# A Helical Minibinder on an Archaeal Tetratricopeptide Repeat Protein

The target, a tetratricopeptide repeat protein from a Euryarchaeota archaeon: MPAKRVAAKPPPREPVSDRGLERAHGSFRDGNYGAAIAVINQILSRDPENTDALILASQCHSLLGHYDQAVAFDRKAVDAHPDSPQAWMTLAFDLANLGDMEAAEEAYRKAAELDPRRASAWYKLACIAARRGDLDEALAHLEKACAESEEYREEAKSQPEFAPLLEDPRFLRIVEGAKESDDPYAEWMRSKT

The starting 63-residue binder: DLKELIQKAYKKEDKKILKKFAKKKKKSDDSDDEDEIKEELFSELTSALQDIMDKFSDRRRSQ

Modelled complex:
Amino acid sequence: MPAKRVAAKPPPREPVSDRGLERAHGSFRDGNYGAAIAVINQILSRDPENTDALILASQCHSLLGHYDQAVAFDRKAVDAHPDSPQAWMTLAFDLANLGDMEAAEEAYRKAAELDPRRASAWYKLACIAARRGDLDEALAHLEKACAESEEYREEAKSQPEFAPLLEDPRFLRIVEGAKESDDPYAEWMRSKT
Amino acid sequence: DLKELIQKAYKKEDKKILKKFAKKKKKSDDSDDEDEIKEELFSELTSALQDIMDKFSDRRRSQ
Repeated sequence: MPAKRVAAKPPPREPVSDRGLERAHGSFRDGNYGAAIAVINQILSRDPENTDALILASQCHSLLGHYDQAVAFDRKAVDAHPDSPQAWMTLAFDLANLGDMEAAEEAYRKAAELDPRRASAWYKLACIAARRGDLDEALAHLEKACAESEEYREEAKSQPEFAPLLEDPRFLRIVEGAKESDDPYAEWMRSKT
Repeated sequence: DLKELIQKAYKKEDKKILKKFAKKKKKSDDSDDEDEIKEELFSELTSALQDIMDKFSDRRRSQ
């Protein structure tokens, strides 16, 4: 067996962090973001690279509208764990809310590369591409998002960035899926008086 | 209020996730498995929260 370093566990910081994370999520569930952040800061004082704590701190700040502070926590999270698609998603969300759409797009691409089944990353990339006017790229990303999660089919119909696509047959095929497989000419003929 | 909608949606999802991991914890015999289960739990909670935030943020921008 490979040698495992089990001579001694680190100090009981890990159990304290787990109880702290439970308390922080509890405070968050109750809408007490300040209390959640206070608990998270205690965790990070002993475990500064705790990804779950960093991400939750960022999410608390995001909900308070403090996106610059949220990005600071997100960058610590991706620096500590660059293989976490979740850390990249959180960073991308906050960068987008700061208006840095180029950096947000790069972060969403990282998340999608690390976890290709994350529909939300593909959906955000579709919105960004559509905002830029790259409608072919937008459709390619949107198709991936809807393939991974059907809920985006309905969401896309009311997304302002997709307004130029609302009557595009490619868009309609993606968002109406099973209905478009029902021969639209036959359906139109059935609706005639 | 947007924060209220996010809280309501998260509270429902939080319950589902906690139940799922309580079942997983009962099957674990090893403290190393318990630590992995807790890491997975917290990661799933923050991931679910992010999905909810993303969804309601998109609706805010559609105004």

The site was largely helical. The binder's first helix lay against target Phe28, Arg29, Tyr33 and Leu63, while its second ran from target His25 past Gln59, Gln86 and Phe93 to Lys124. Binding was never measured, and every structure and outcome here was computed by prediction. Each variant was compared with the template, the best binder up to that point.

## 1. Positions 53, 58 and 59

Changing methionine 53 to phenylalanine, aspartate 58 to proline and arginine 59 to tyrosine was computed to be strongly unfavorable. Binder Phe53 kept methionine's partners, but the other mutations removed salt bridges to target Lys124 and Glu155. Proline, which lacks an amide hydrogen, may also have disturbed the helix end.

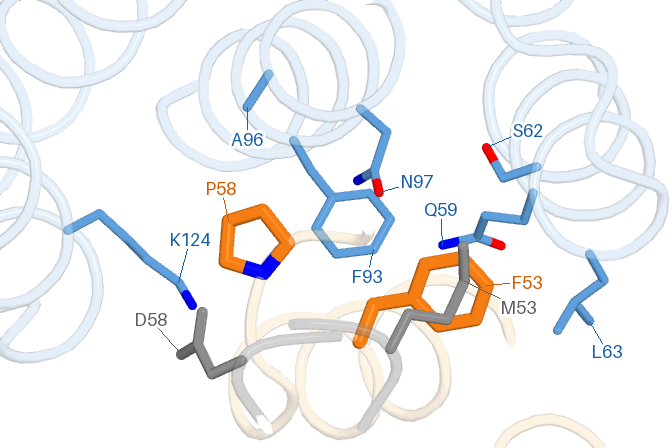
Methionine 53 to phenylalanine and aspartate 58 to proline near target Leu63, Phe93 and Lys124, with old side chains gray, new ones orange and target residues blue. Dashes in these pictures mark polar contacts in a single prediction; the description keeps to bonds found in a majority of the models.

## 2. Positions 11, 47 and 54

Lysine 11 to histidine, serine 47 to isoleucine and aspartate 54 to tyrosine were together computed to be highly unfavorable. Binder Tyr54 gained packing against target Met89 and Phe93, but His11 scarcely reached target Arg29, and Ile47 could not hydrogen-bond to target Arg118. Two hydrogen bonds to target Gln86 also vanished, perhaps outweighing the new packing.

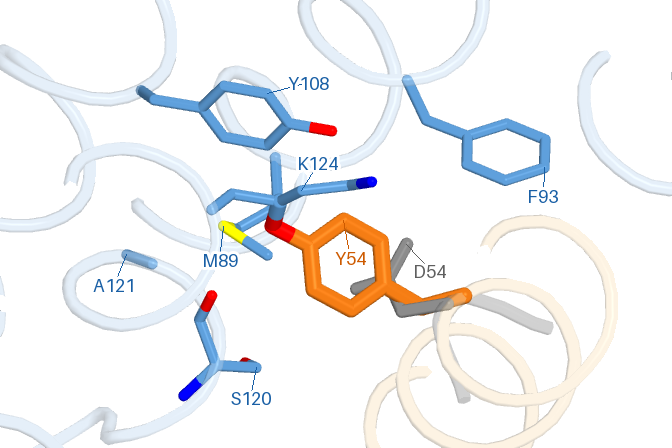
Aspartate 54 to tyrosine beside target Met89, Phe93, Ser120 and Lys124.

## 3. Positions 38 and 47

Lysine 38 to leucine with serine 47 to aspartate was computed to be neutral. Binder Leu38 still lay against target Asp18, and Asp47 replaced a hydrogen bond to target Arg118 with a salt bridge, apparently an even trade.

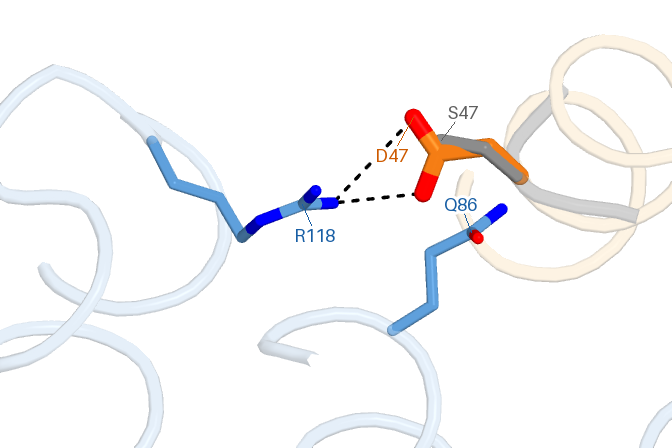
Serine 47 to aspartate with target Gln86 and Arg118.

## 4. Positions 3 and 39

The pairing of lysine 3 to arginine and glutamate 39 to arginine was computed to be favorable, and became the template. Binder Arg3 stayed against target Tyr33 and added a hydrogen bond to the backbone of target Leu63. Arg39 only grazed target Asp52, but reversing the charge near this acidic patch may have helped. Binder Lys38 also gained a salt bridge to target Glu22.

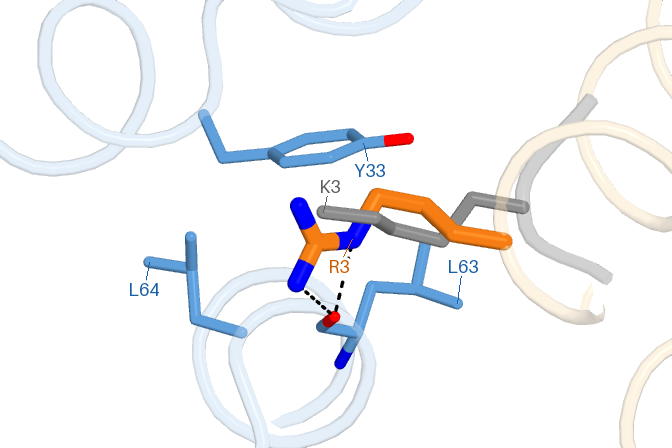
Lysine 3 to arginine near target Tyr33, Leu63 and Leu64.

## 5. Positions 6 and 50

Mutating isoleucine 6 to valine and glutamine 50 to arginine was computed to be markedly unfavorable. Binder Val6 still touched target Leu63. Arg50 kept the hydrogen bond to target Thr90 but lost the one to target Gln59, suggesting that glutamine's amide, both donor and acceptor, fitted better between them.

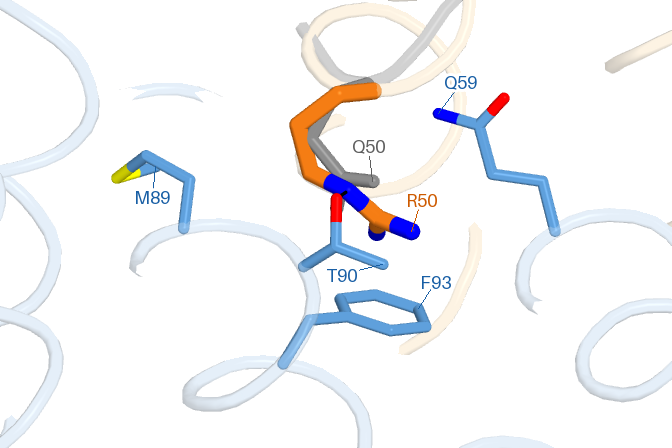
Glutamine 50 to arginine among target Gln59, Met89, Thr90 and Phe93.

## 6. Positions 3, 6 and 34

A variant combining arginine 3 to phenylalanine, isoleucine 6 to leucine and glutamate 34 to aspartate was computed to be strongly unfavorable. Binder Phe3 gave up contact with target Tyr33 and the hydrogen bond to target Leu63. Leu6 still met that leucine, though its different branching may have fitted less well. Binder position 34 had no stable partner either way.

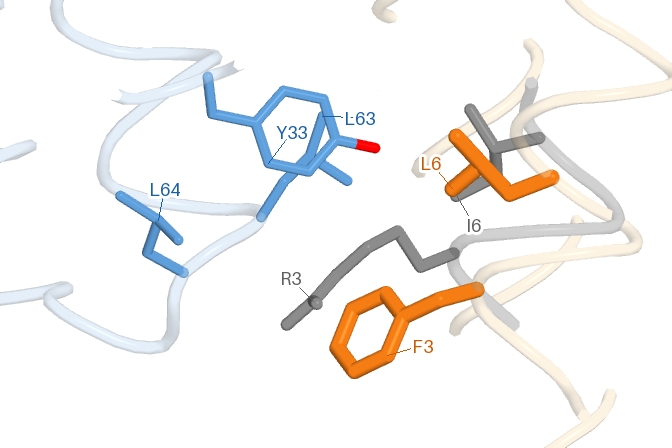
Arginine 3 to phenylalanine and isoleucine 6 to leucine near target Tyr33 and Leu63.

## 7. Positions 18 and 51

The computed effect of leucine 18 to isoleucine plus aspartate 51 to glutamate was negligible. Binder position 18 remained at the fringe of target Arg29. The longer Glu51 hydrogen-bonded to target Ser120, and binder Arg61 paired with target Glu161, without evident benefit.

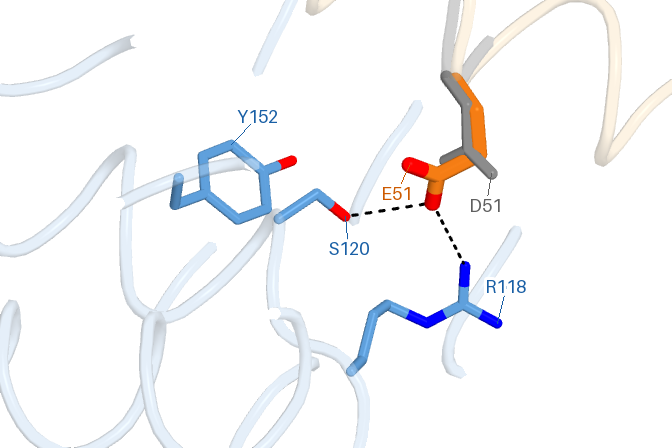
Aspartate 51 to glutamate near target Arg118 and Ser120.

## 8. Positions 25, 49 and 53

Lysine 25 to glutamate, leucine 49 to phenylalanine and methionine 53 to leucine were computed to be unfavorable as a set. Binder position 25 stayed out of the interface. Phe49 newly reached target Leu63, but Leu53 lost target Gln59 and Leu63, keeping only Phe93. Methionine's long, flexible chain may have spanned this surface better.

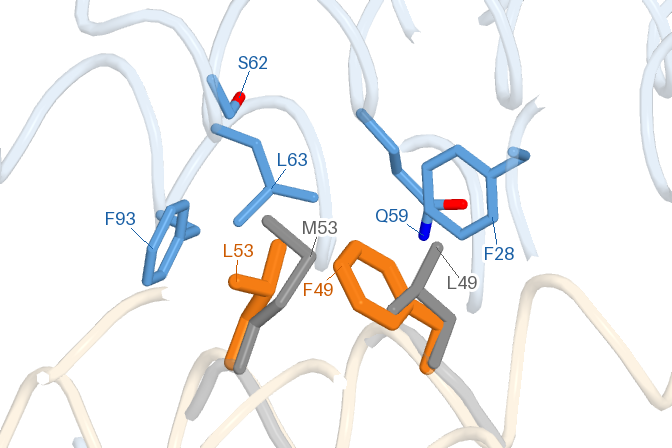
Leucine 49 to phenylalanine and methionine 53 to leucine among target Phe28, Gln59, Leu63 and Phe93.

## 9. Positions 34 and 35

Glutamate 34 to methionine with aspartate 35 to alanine was computed to make little difference. Neither new residue held a contact. Binder Ala35 removed a like-charge approach to target Asp18, although another appeared between binder Arg61 and target Arg131.

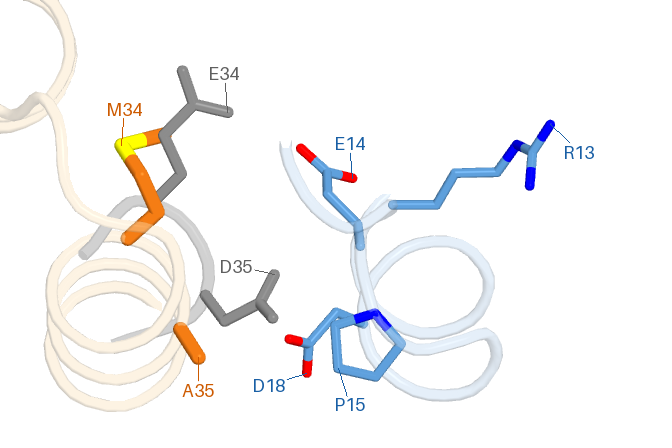
Glutamate 34 to methionine and aspartate 35 to alanine near target Glu14 and Asp18.

## 10. Positions 35, 39 and 50

Aspartate 35 to serine, arginine 39 to phenylalanine and glutamine 50 to lysine were computed to be severely unfavorable. The binder could not be placed reliably, leaving no new contacts to interpret. Replacing binder Gln50, which had linked target Gln59 and Thr90, was one plausible cause.

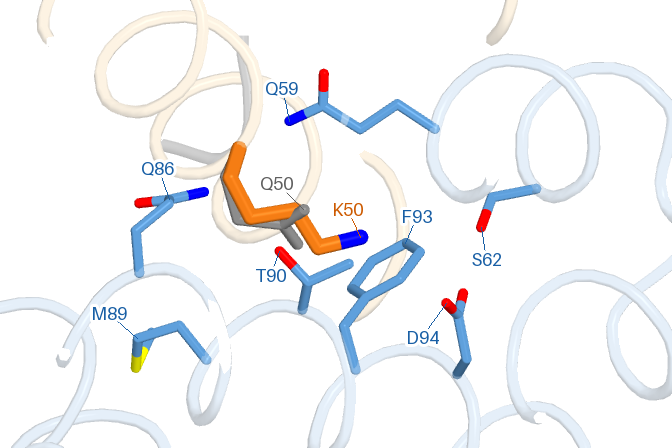
Glutamine 50 to lysine, drawn with target Gln59, Thr90 and Phe93.

## 11. Positions 3, 42 and 45

Changing arginine 3 to lysine, phenylalanine 42 to leucine and leucine 45 to valine was computed to be highly unfavorable. Binder Leu42 retained target Leu21 and His25 but lost Asp18, Glu22 and Asp52, suggesting that the broad ring mattered. Val45 still met target His25, while Lys3 lacked arginine's hydrogen bond. Two bonds to target Gln86 disappeared as well.

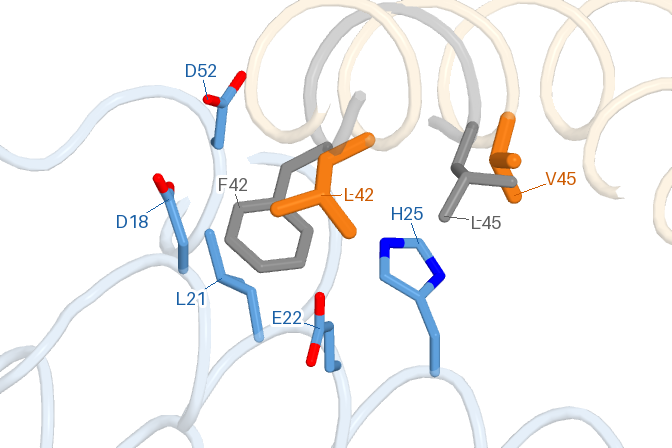
Phenylalanine 42 to leucine and leucine 45 to valine near target Leu21, His25 and Asp52.

## 12. Positions 51 and 62

Aspartate 51 to glutamine and serine 62 to tyrosine were computed to be neutral together. Both binder positions had only brushed the target, and neither replacement found a lasting partner.

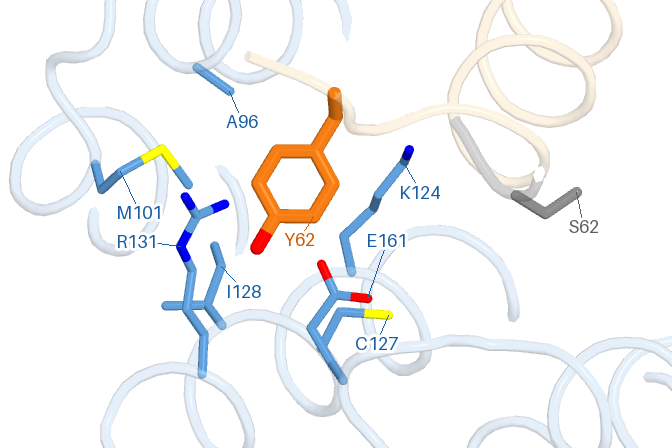
Serine 62 to tyrosine near target Lys124, Arg131 and Glu161, with the old binder superimposed on the new pose.

## 13. Positions 43, 45 and 46

Serine 43 to threonine, leucine 45 to arginine and threonine 46 to valine were computed to be favorable, and this variant became the template. Binder Thr43 hydrogen-bonded to target Asp52 instead of Gln86, and Arg45 kept the packing on target His25. Val46 lost threonine's bond to target Gln86 and some packing, but retained target Ile55 and a backbone hydrogen bond with Gln59. A wholly nonpolar side chain may have suited the isoleucine, and the first helix gained contacts too, but no mutation could be credited alone.

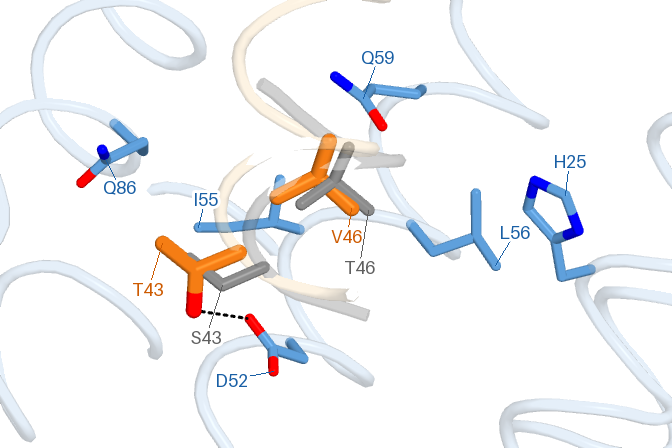
Serine 43 to threonine and threonine 46 to valine near target Asp52, Ile55, Gln59 and Gln86.

## 14. Positions 11 and 45

Lysine 11 to arginine with arginine 45 to tyrosine was computed to be strongly unfavorable. Binder Tyr45 still rested on target His25, but Arg11 lost lysine's hydrogen bond to the backbone of target Arg29. Binder Gln7 and Tyr10 also left that arginine, suggesting a loosened first helix.

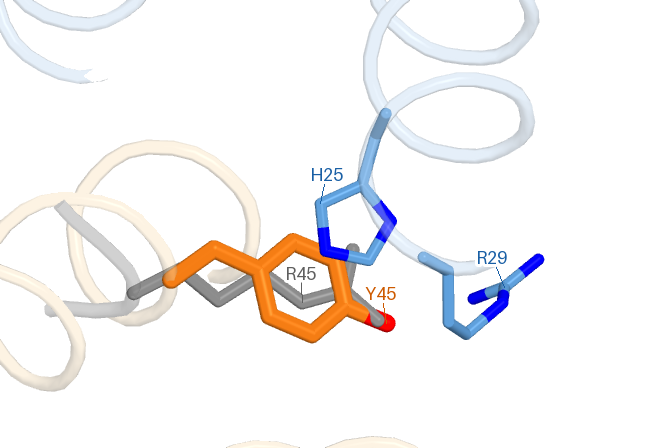
Arginine 45 to tyrosine with target His25 and Arg29.

## 15. Positions 14, 61 and 62

The combination of aspartate 14 to glutamate, arginine 61 to lysine and serine 62 to alanine was computed to be neutral. Binder Glu14 preserved the salt bridge to target Arg29 and added packing there. In the tail, Lys61 approached the like-charged target Arg131, and Ala62 remained free.

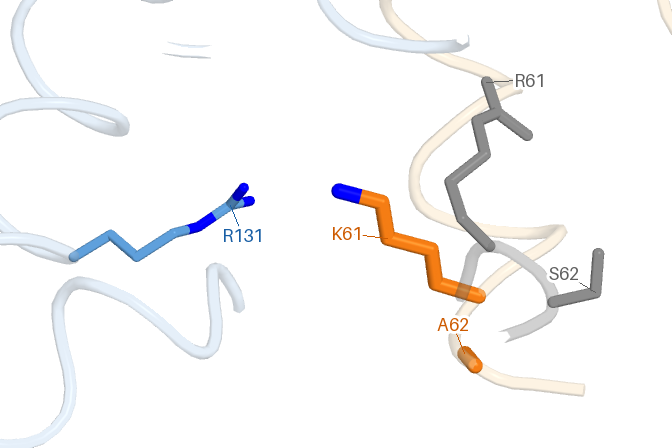
Arginine 61 to lysine and serine 62 to alanine with target Arg131, the old binder superimposed on the new pose.

## 16. Positions 14 and 54

Aspartate 14 to glutamate alongside aspartate 54 to methionine had no appreciable computed effect. Binder Glu14 again paired with target Arg29. Met54 spread across target Met89, Phe93, Tyr108, Ser120 and Lys124, but its backbone bond to Lys124 was lost and binder Gln50 left Phe93, possibly cancelling the gain.

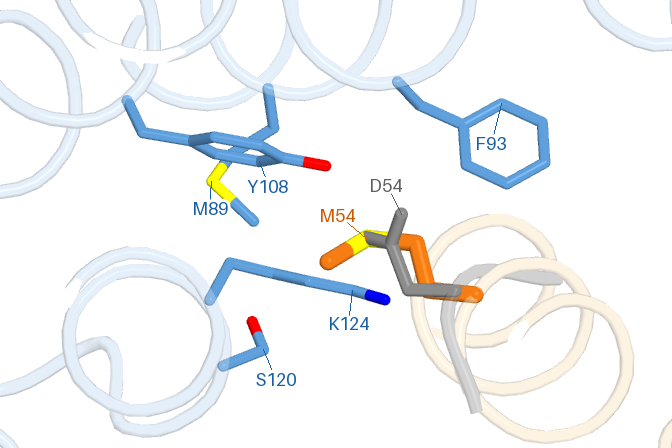
Aspartate 54 to methionine among target Met89, Phe93, Tyr108 and Lys124.

## 17. Positions 39, 46 and 53

Arginine 39 to tryptophan, valine 46 to lysine and methionine 53 to alanine were computed to be severely unfavorable. No trustworthy binding geometry emerged. Plausibly, binder Lys46 forced a charge against target Ile55, while Ala53 was too short to cover target Leu63 and Phe93.

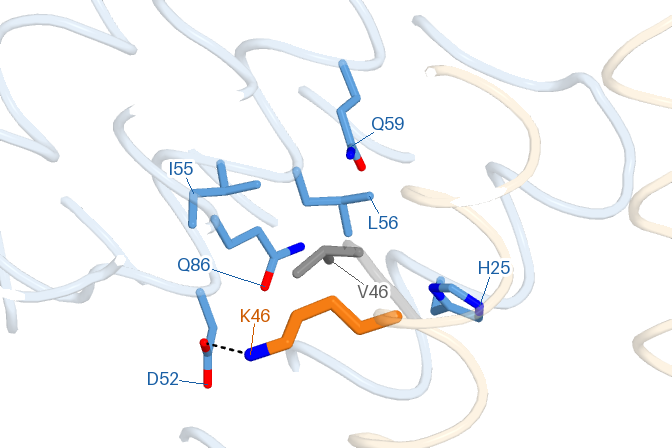
Valine 46 to lysine, drawn with target Ile55, Leu56 and Gln59.

## 18. Positions 3 and 51

Arginine 3 to proline with aspartate 51 to glycine was computed to be neutral. Binder Pro3 lost the hydrogen bond to target Leu63, and Gly51 lost the links to target Arg118 and Ser120. The contacts did not explain this tolerance, but those bonds appeared dispensable in this template.

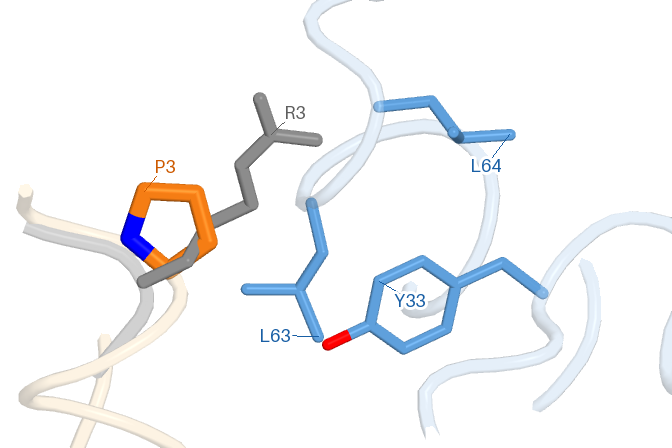
Arginine 3 to proline near target Tyr33 and Leu63.

## The resulting binder

The best design was variant 13: DLRELIQKAYKKEDKKILKKFAKKKKKSDDSDDEDEIKRELFTERVSALQDIMDKFSDRRRSQ

It carried Arg3, Arg39, Thr43, Arg45 and Val46, and was computed to be more favorable than the starting binder, with a confidently predicted interface.

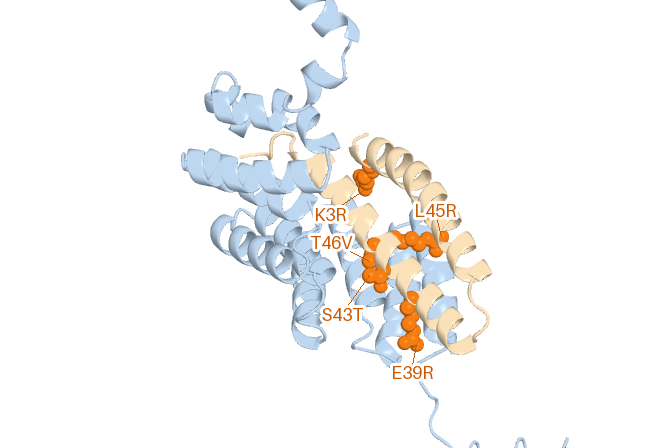
The final complex, with the target pale blue, the binder pale orange and side chains differing from the start as orange spheres.

## What the target asked of a binder

On the binder's second helix, the predictions favored a broad ring at 42 against target Leu21 and His25, a small hydroxyl-bearing residue at 43 for target Asp52, and a compact, uncharged one at 46 for target Ile55. They also favored leucine at 49 against target Phe28, glutamine at 50 between target Gln59 and Thr90, and methionine at 53 across target Leu63 and Phe93. Arginine was retained at binder positions 39 and 45.

On the first helix, the preferred design kept Ile6 against target Leu63, Gln7 and Tyr10 around target Phe28, and Lys11 and an acidic residue at 14 facing target Arg29. Binder positions 35, 51 and 62 tolerated varied side chains, and extra packing at 54 brought no predicted gain.

Because mutations came in groups, the cautions remained inferences. The predictions disfavored variants with a positive charge at binder position 46 or 50, a smaller residue at 42, aromatic residues at 39 or 45, or replacements for Ile6, Lys11, Met53 or the charged pair Asp58 and Arg59.